Interviewer: How does a binder cover exposed hydrophobic side chains while also satisfying the charges around them? That is the problem at this largely helical site on a LuxR-family regulatory protein from an unclassified Paenibacillus.

The target is: MLPLISDSLGLTERENEVISGILRGFSNKEMAQALFASPYTVQDHLKSIFLKTGLNSRRELIWQLHIKYSLNS

The starting 75-residue minibinder is: MSREELKRIAQRLLDQIQQYLEEHPEIIEQLSPQERRLLRNFFEDVEEEIPTMSEEQLERDIEMFKEMREILENQ

Predicted structure:
Amino acid sequence: MLPLISDSLGLTERENEVISGILRGFSNKEMAQALFASPYTVQDHLKSIFLKTGLNSRRELIWQLHIKYSLNS
Amino acid sequence: MSREELKRIAQRLLDQIQQYLEEHPEIIEQLSPQERRLLRNFFEDVEEEIPTMSEEQLERDIEMFKEMREILENQ
């Protein structure tokens, strides 16, 4: 799911890493540590992700990319 | 629709979803620990942000909650 969505939307490798962190429950600070970047850099990645996906929030990413499929048994 | 009406609708849907999950604990029990954390983060994020959400954000969240309720009720 995620790699196919990222290819069609033009998401960068860093943006995919941020999405993966969000779906693992990481905070911006935790993602910054994992990516050797500042929390502000992670926030900039999130803004770009939102523009490219058409989603407007972390909770929309969590819902659209993961949780709604987990709840649909 | 006014921002205050949208807040009431969003909160009502959120309350309905959380009540349903409380009445059907088997739904949460089948999730992984990571999925439970994500769902908790989801609800905390919504509750923290409702007071300051724009009308557009409220409309988007309302549609998302309607989808969530539909999925849960069709189990």
């Amino acid at each position: 799911m995620l790699p196919l969505i990222s290819d069609s939307l033009g998401l960068t490798e860093r943006e995919n890493e941020v999405i993966s962190g969000i779906l693992r429950g990481f905070s911006n600070k935790e993602m910054a540590q994992a990516l050797f970047a500042s929390p502000y850099t992670v926030q900039d990645h999130l803004k770009s992700i939102f523009l490219k996906t058409g989603l407007n929030s972390r909770r929309e990413l969590i819902w659209q990319l993961h949780i709604k499929y987990s709840l649909n048994s | 629709m006014s921002r205050e009406e949208l807040k009431r609708i969003a909160q009502r849907l959120l309350d309905q979803i959380q009540q349903y999950l409380e009445e059907h604990p088997e739904i949460i029990e089948q999730l992984s620990p990571q999925e439970r954390r994500l769902l908790r983060n989801f609800f905390e994020d919504v509750e923290e942000e409702i007071p300051t959400m724009s009308e557009e954000q409220l409309e988007r969240d309302i549609e998302m909650f309607k989808e969530m309720r539909e999925i849960l009720e069709n189990q």

Designer: Binder helices 3 and 4 face a patch containing target I62, W63, I67 and L71, bordered by target R59, E60 and K68. All structures and outcomes here are predictions, untested by experiment.

Interviewer: How does the binder mutant E35Y+F42I+E49D+M64S fare?

Designer: E35 hydrogen-bonds to target H66 and S70, while F42, E49 and M64 all meet target R59. The set is predicted to be very harmful, leaving no reliable pose. Losing those hydrogen bonds while shrinking three side chains around the arginine may be responsible.

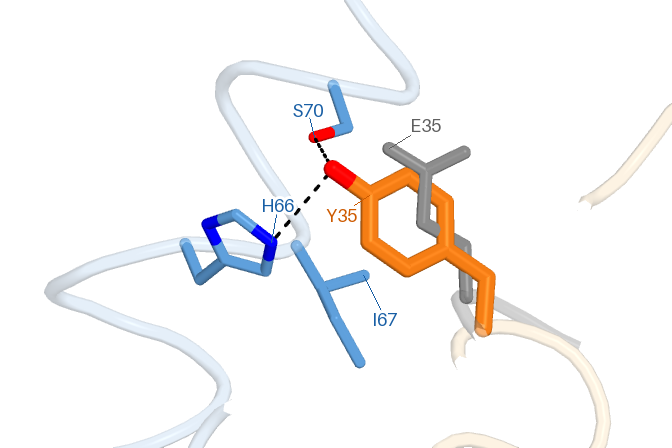
E35Y beside target H66, I67 and S70, with the old side chain gray, the new one orange and target residues blue. Here and below, any dashes link polar atoms that lie close in one sampled model; only those that persist from model to model count as bonds in the text.

Interviewer: What about Q34K+L38W+R60S+M68N?

Designer: Q34 touches target R24, L38 nestles against target L23 and I62, R60 pairs with target E60, and M68 covers target W63. This ranks far lower, with no convincing placement. Tryptophan may crowd its niche, and lysine may repel target R24.

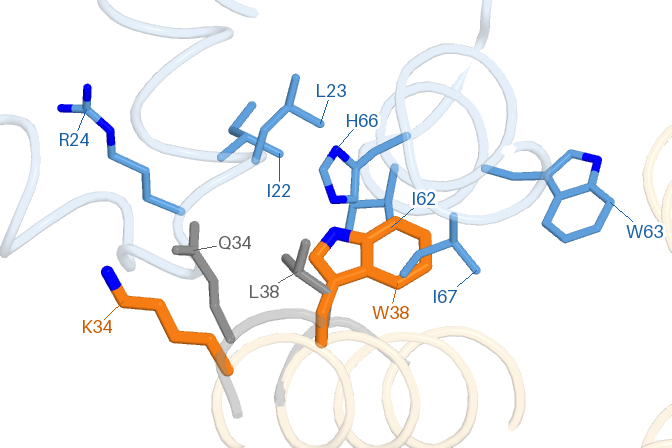
L38W and Q34K, laid onto the starting pose, near target L23, R24, I62 and H66.

Interviewer: And F42D+D45S+R60F+D61M?

Designer: F42, D45 and D61 surround target R59, and R60 bonds to the backbone of target G54. The change is computed to be highly unfavorable, and the docking becomes uncertain. Removing three salt-bridging side chains together is a plausible cause.

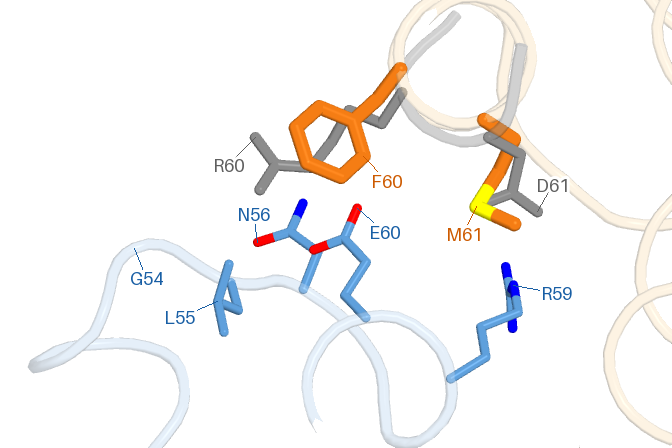
R60F and D61M, laid onto the starting pose, near target G54, N56, R59 and E60.

Interviewer: What happens with Q34H+E35A+L38Q+D45E?

Designer: Q34 bonds to the backbone of target R24, E35 and L38 meet target H66, and D45 pairs with target R59. The mutant ranks lower. H34 and Q38 bond to the backbone of target L23, and E45 keeps the salt bridge. Alanine cannot replace the hydrogen bonds of E35, which may explain the drop.

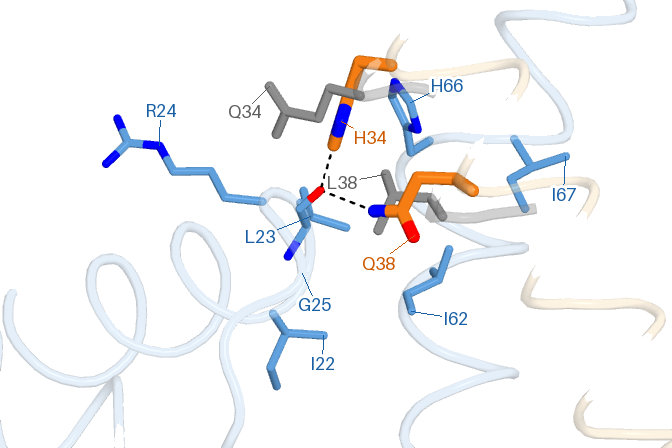
L38Q and Q34H with target L23, R24, I62 and I67.

Interviewer: How about E35A+L38Q+I71T+N74A?

Designer: E35 and L38 lie against target I67, I71 spans target W63, L71 and N72, and N74 has no steady partner. This is predicted to be strongly harmful. Q38 bonds to the backbone of target I22 and L23, but A35 only grazes the surface and T71 retains just target W63. Binder Q34 also leaves target R24, so several losses probably add up.

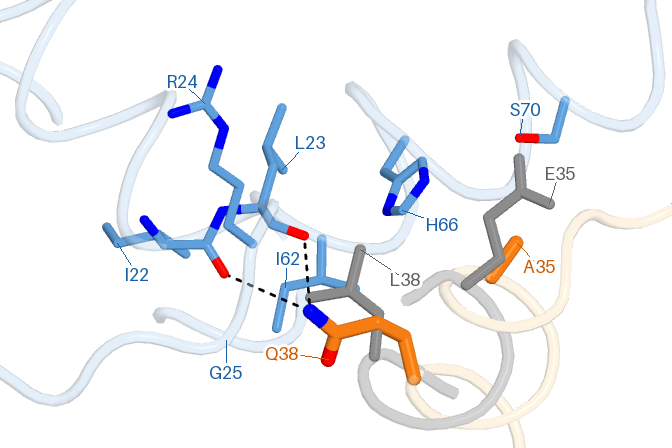
L38Q and E35A with target I22, L23, H66 and S70.

Interviewer: And I27V+L38Q+F42I+D45E?

Designer: I27 skims target L71, L38 sits against target L23 and I62, and F42 and D45 flank target R59. The combination is predicted to be helpful and becomes the working design. Q38 bonds to the backbone of target L23, I42 and E45 hold target R59, and binder L31 and L39 gain target I67. Glutamine may suit a niche that offers a backbone partner. Both earlier L38Q mutants lack E35, which may matter, though no mutation is isolated.

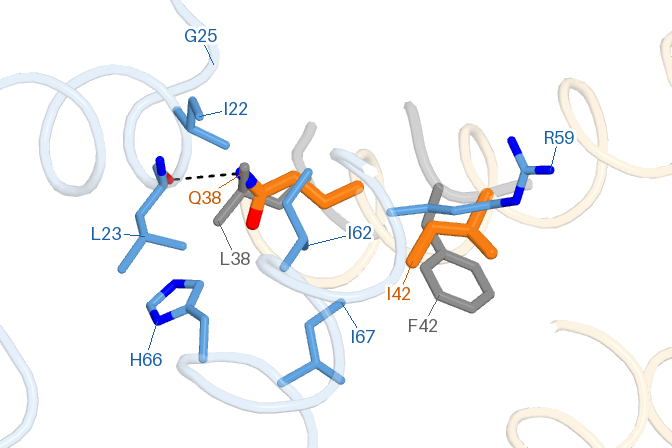
L38Q and F42I with target L23, R59, I62 and I67.

Interviewer: From there, what does E4A+E67D+L72F+Q75N do?

Designer: E4 has no steady partner, E67 engages target W63, Q64 and K68, and L72 and, faintly, Q75 touch target L71. It is computed to be unfavorable. D67 keeps the polar bonds and F72 adds packing on target W63, so the contacts don't explain the result.

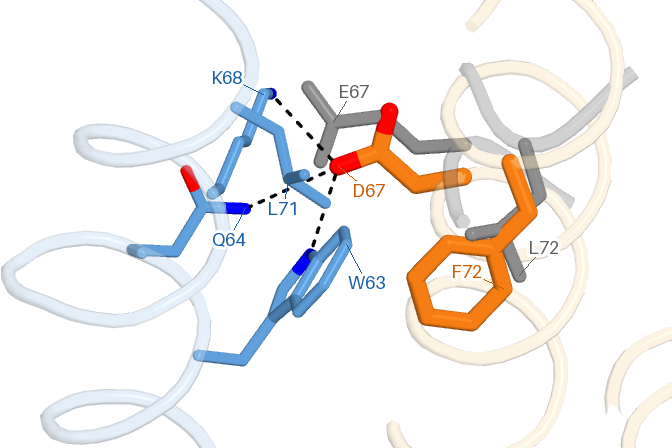
E67D and L72F with target W63, Q64, K68 and L71.

Interviewer: What about V27M+V46W+R60W+D61Q?

Designer: V27 skims target L71, V46 and D61 meet target R59, and R60 engages target G54, N56 and E60. This ranks far lower and has no dependable pose. Two tryptophans may be too bulky here, and two salt-bridging charges are gone.

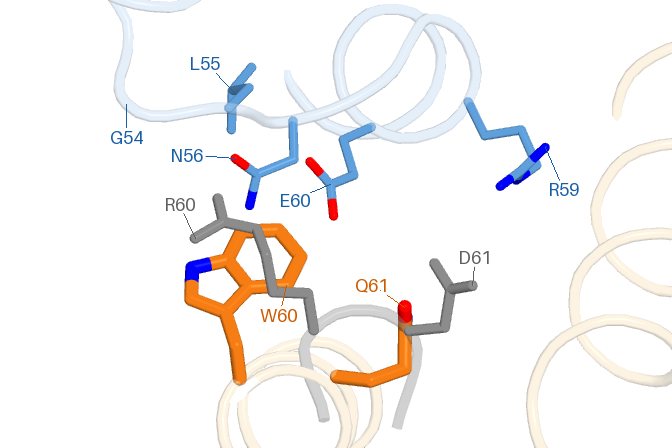
R60W and D61Q with target G54, N56, R59 and E60.

Interviewer: And E35Y+M64I+M68Y+Q75V?

Designer: E35 bonds to target H66 and S70, both methionines rest on target W63, and Q75 brushes target L71. The set is predicted to be very harmful, with the complex left unresolved. Flexible methionines may fit around the tryptophan better than branched or aromatic replacements, and E35 is again missing.

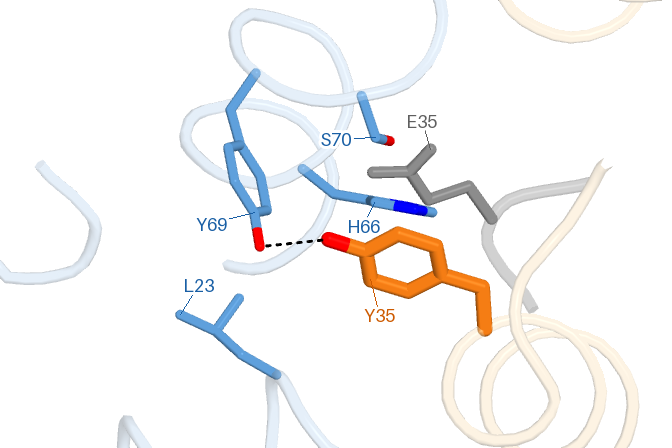
E35Y with target L23, H66, Y69 and S70.

Interviewer: How does Q34H+Q57R+E67D+I71T fare?

Designer: Q34 bonds to the backbone of target L23 and R24, Q57 hardly reaches target N56, and E67 and I71 meet target W63 and K68. It ranks higher and becomes the working design. R57 hydrogen-bonds to target N56 and forms a salt bridge with target E60. H34 lies against target R24, D67 preserves the polar bonds, and T71 stays on target W63. The arginine's new links are a plausible reason, but the four mutations arrive together.

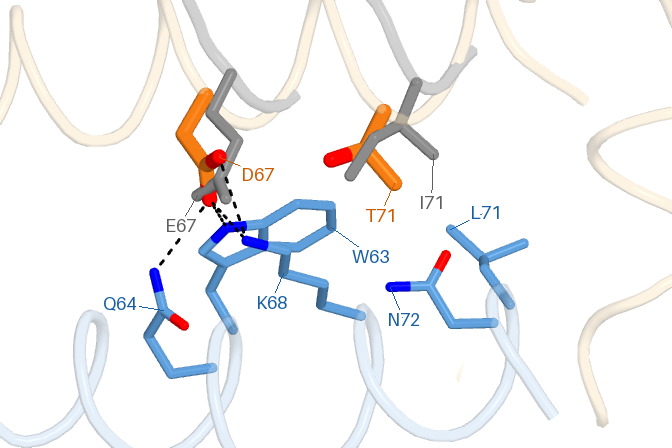
E67D and I71T with target W63, Q64, K68 and L71.

Interviewer: What happens with H34Q+E45D+D67E+T71I?

Designer: H34 touches target L23 and R24, E45 pairs with target R59, and D67 and T71 meet target W63. Restoring these starting residues is computed to be unfavorable. Q34, E67 and I71 keep similar partners, but D45 scarcely reaches target R59, and binder L31 and L39 leave target I67. The longer acid may suit this arrangement better.

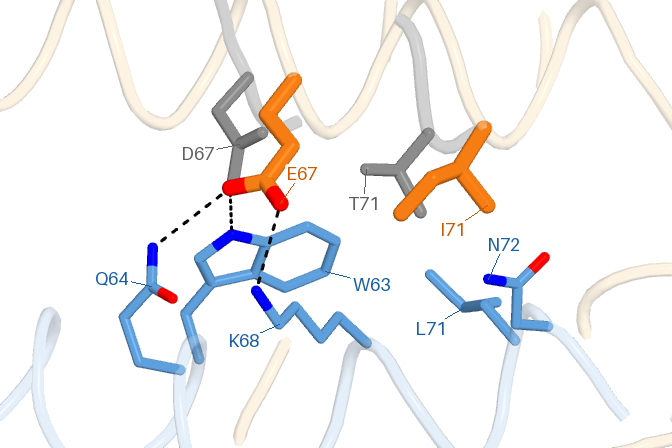
D67E and T71I with target W63, Q64, K68 and L71.

Interviewer: And Q30F+E35N+V46Q+R60A?

Designer: Q30 touches target L71, E35 bonds to target H66 and S70, V46 meets target R59, and R60 links target G54, N56 and E60. The mutant ranks far lower. F30 and Q46 make little contact, N35 loses target S70, and A60 retains only target N56. The cost probably reflects both lost packing and lost polar bonds.

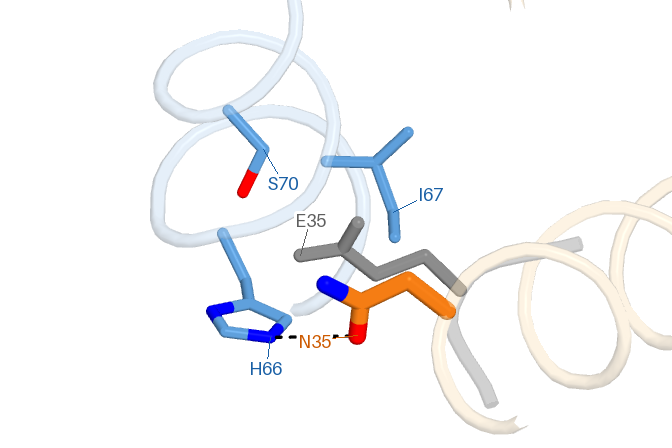
E35N with target H66, I67 and S70.

Interviewer: How about Q30E+I42V+E56D+M68I?

Designer: Q30 rests on target L71, I42 on target R59 and I62, and M68 on target W63, while E56 grazes target N56. These mutations are predicted to be severely harmful, giving no trustworthy pose. They look conservative, but shorter side chains at binder positions 42 and 68 may leave gaps.

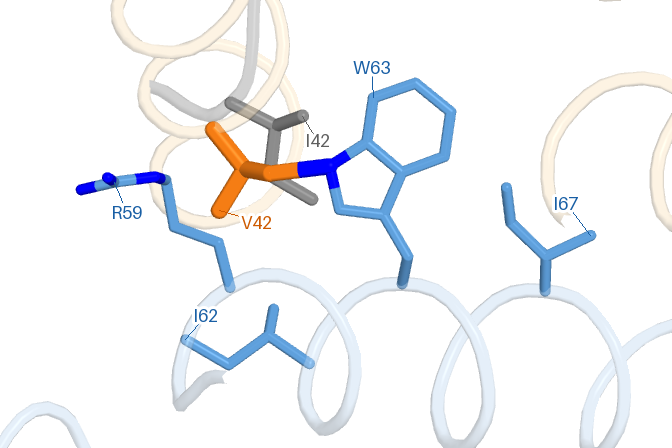
I42V with target R59, I62, W63 and I67.

Interviewer: What does E35N+I42T+E49Q+Q75M do?

Designer: E35 bonds to target H66 and S70, I42 and E49 engage target R59, and Q75 touches target L71. This is computed to be strongly unfavorable, and no clear binding mode emerges. Neutralizing two acids and making a packing residue polar could each contribute.

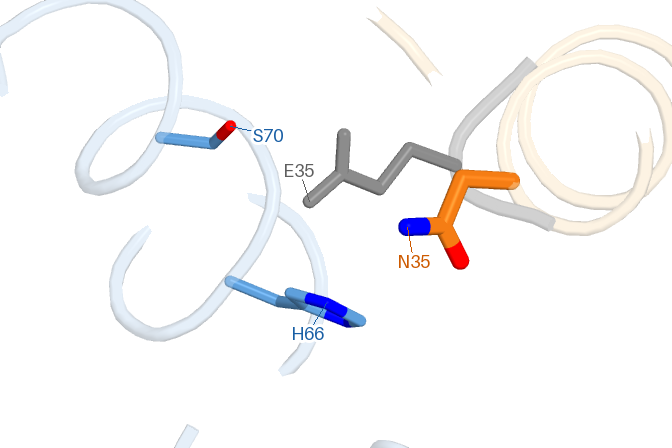
E35N, laid onto the working design's pose, near target H66 and S70.

Interviewer: And Q30N+H34R+D67E+M68K?

Designer: In that order, the old residues meet target L71, R24, K68 and W63. The mutant ranks far lower, without a settled placement. Arginine may repel target R24, and lysine puts a charge where methionine covers a ring.

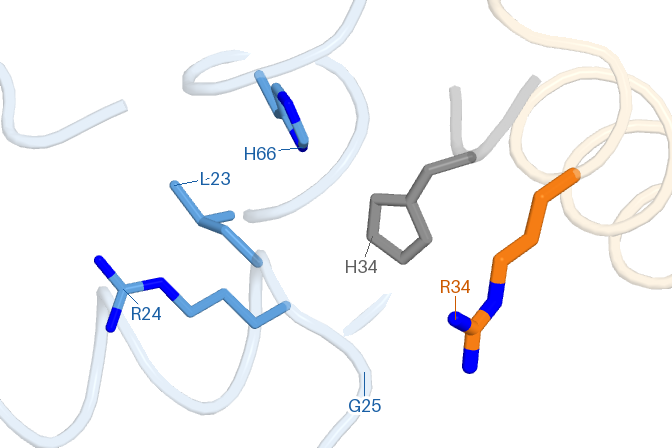
H34R, laid onto the working design's pose, near target L23, R24 and H66.

Interviewer: What about E35P+M53Q+R60N+D61E?

Designer: E35 bonds to target H66 and S70, M53 skims target R59, and R60 and D61 pair with target E60 and R59, respectively. It is predicted to be harmful. Q53 stays marginal and E61 keeps its salt bridge, but P35 merely leans on target H66 and I67, and N60 on target N56. Lost polar bonds are the likely cost, and proline may strain the helix.

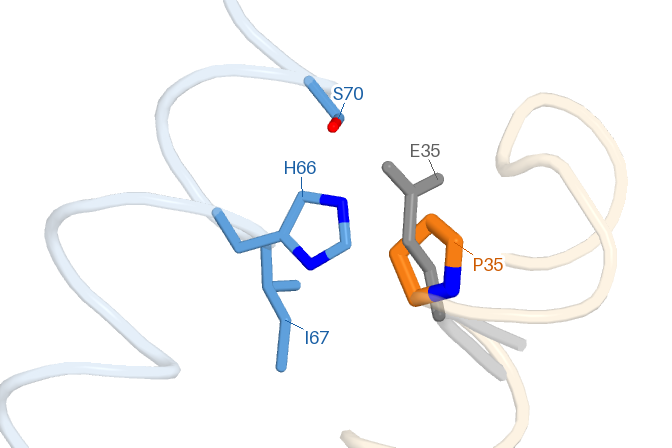
E35P with target H66, I67 and S70.

Interviewer: How does Q18T+E44D+E59R+D61A fare?

Designer: Only D61 has a steady contact, a salt bridge to target R59 that also puts it near target E60. The set is computed to be very unfavorable, with no reliable docking. Losing that bridge may be responsible, though the other mutations could disturb the binder's own helices.

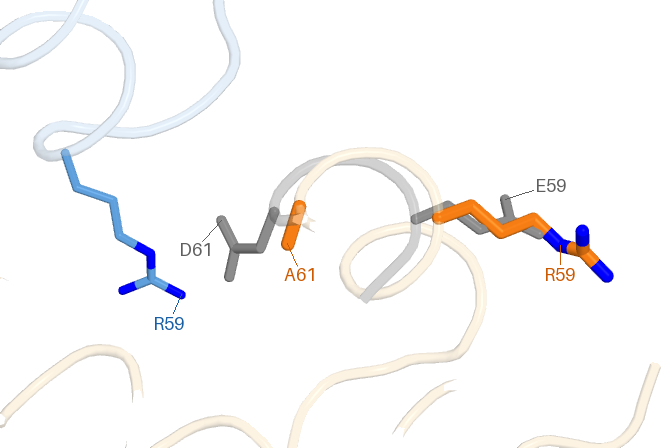
D61A and E59R, laid onto the working design's pose, near target R59.

Interviewer: Which design ranks highest overall?

Designer: The one carrying I27V+L38Q+F42I+D45E and Q34H+Q57R+E67D+I71T. It ranks higher than the start, and its interface is predicted with confidence.

Its sequence is: MSREELKRIAQRLLDQIQQYLEEHPEVIEQLSPHERRQLRNIFEEVEEEIPTMSEERLERDIEMFKDMRETLENQ

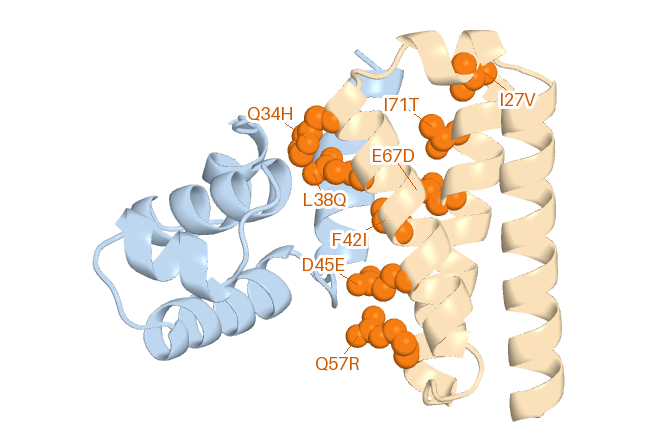
The whole final complex, with the target pale blue, the binder pale orange and side chains that differ from the start as orange spheres.

Interviewer: What does this target want from a binder?

Designer: The predictions favor hydrophobic packing framed by matched charges. Binder I42 and V46 lie along target R59, while binder E45, E49 and D61 answer its charge. Binder M64, M68 and T71 cover target W63, and binder L31 and L39 cover target I67.

Among polar contacts, they favor binder arginines at 57 and 60 facing target N56 and E60, and an acid at 67 facing target K68. Binder E35 reaches target H66 and S70, and binder H34 and Q38 bond to the backbone of target L23.

They argue against replacing binder E35, R60, M64 or M68, or neutralizing the acids around target R59, since every mutant that does so ranks lower. Because the mutations come in groups, each single-position preference remains an inference.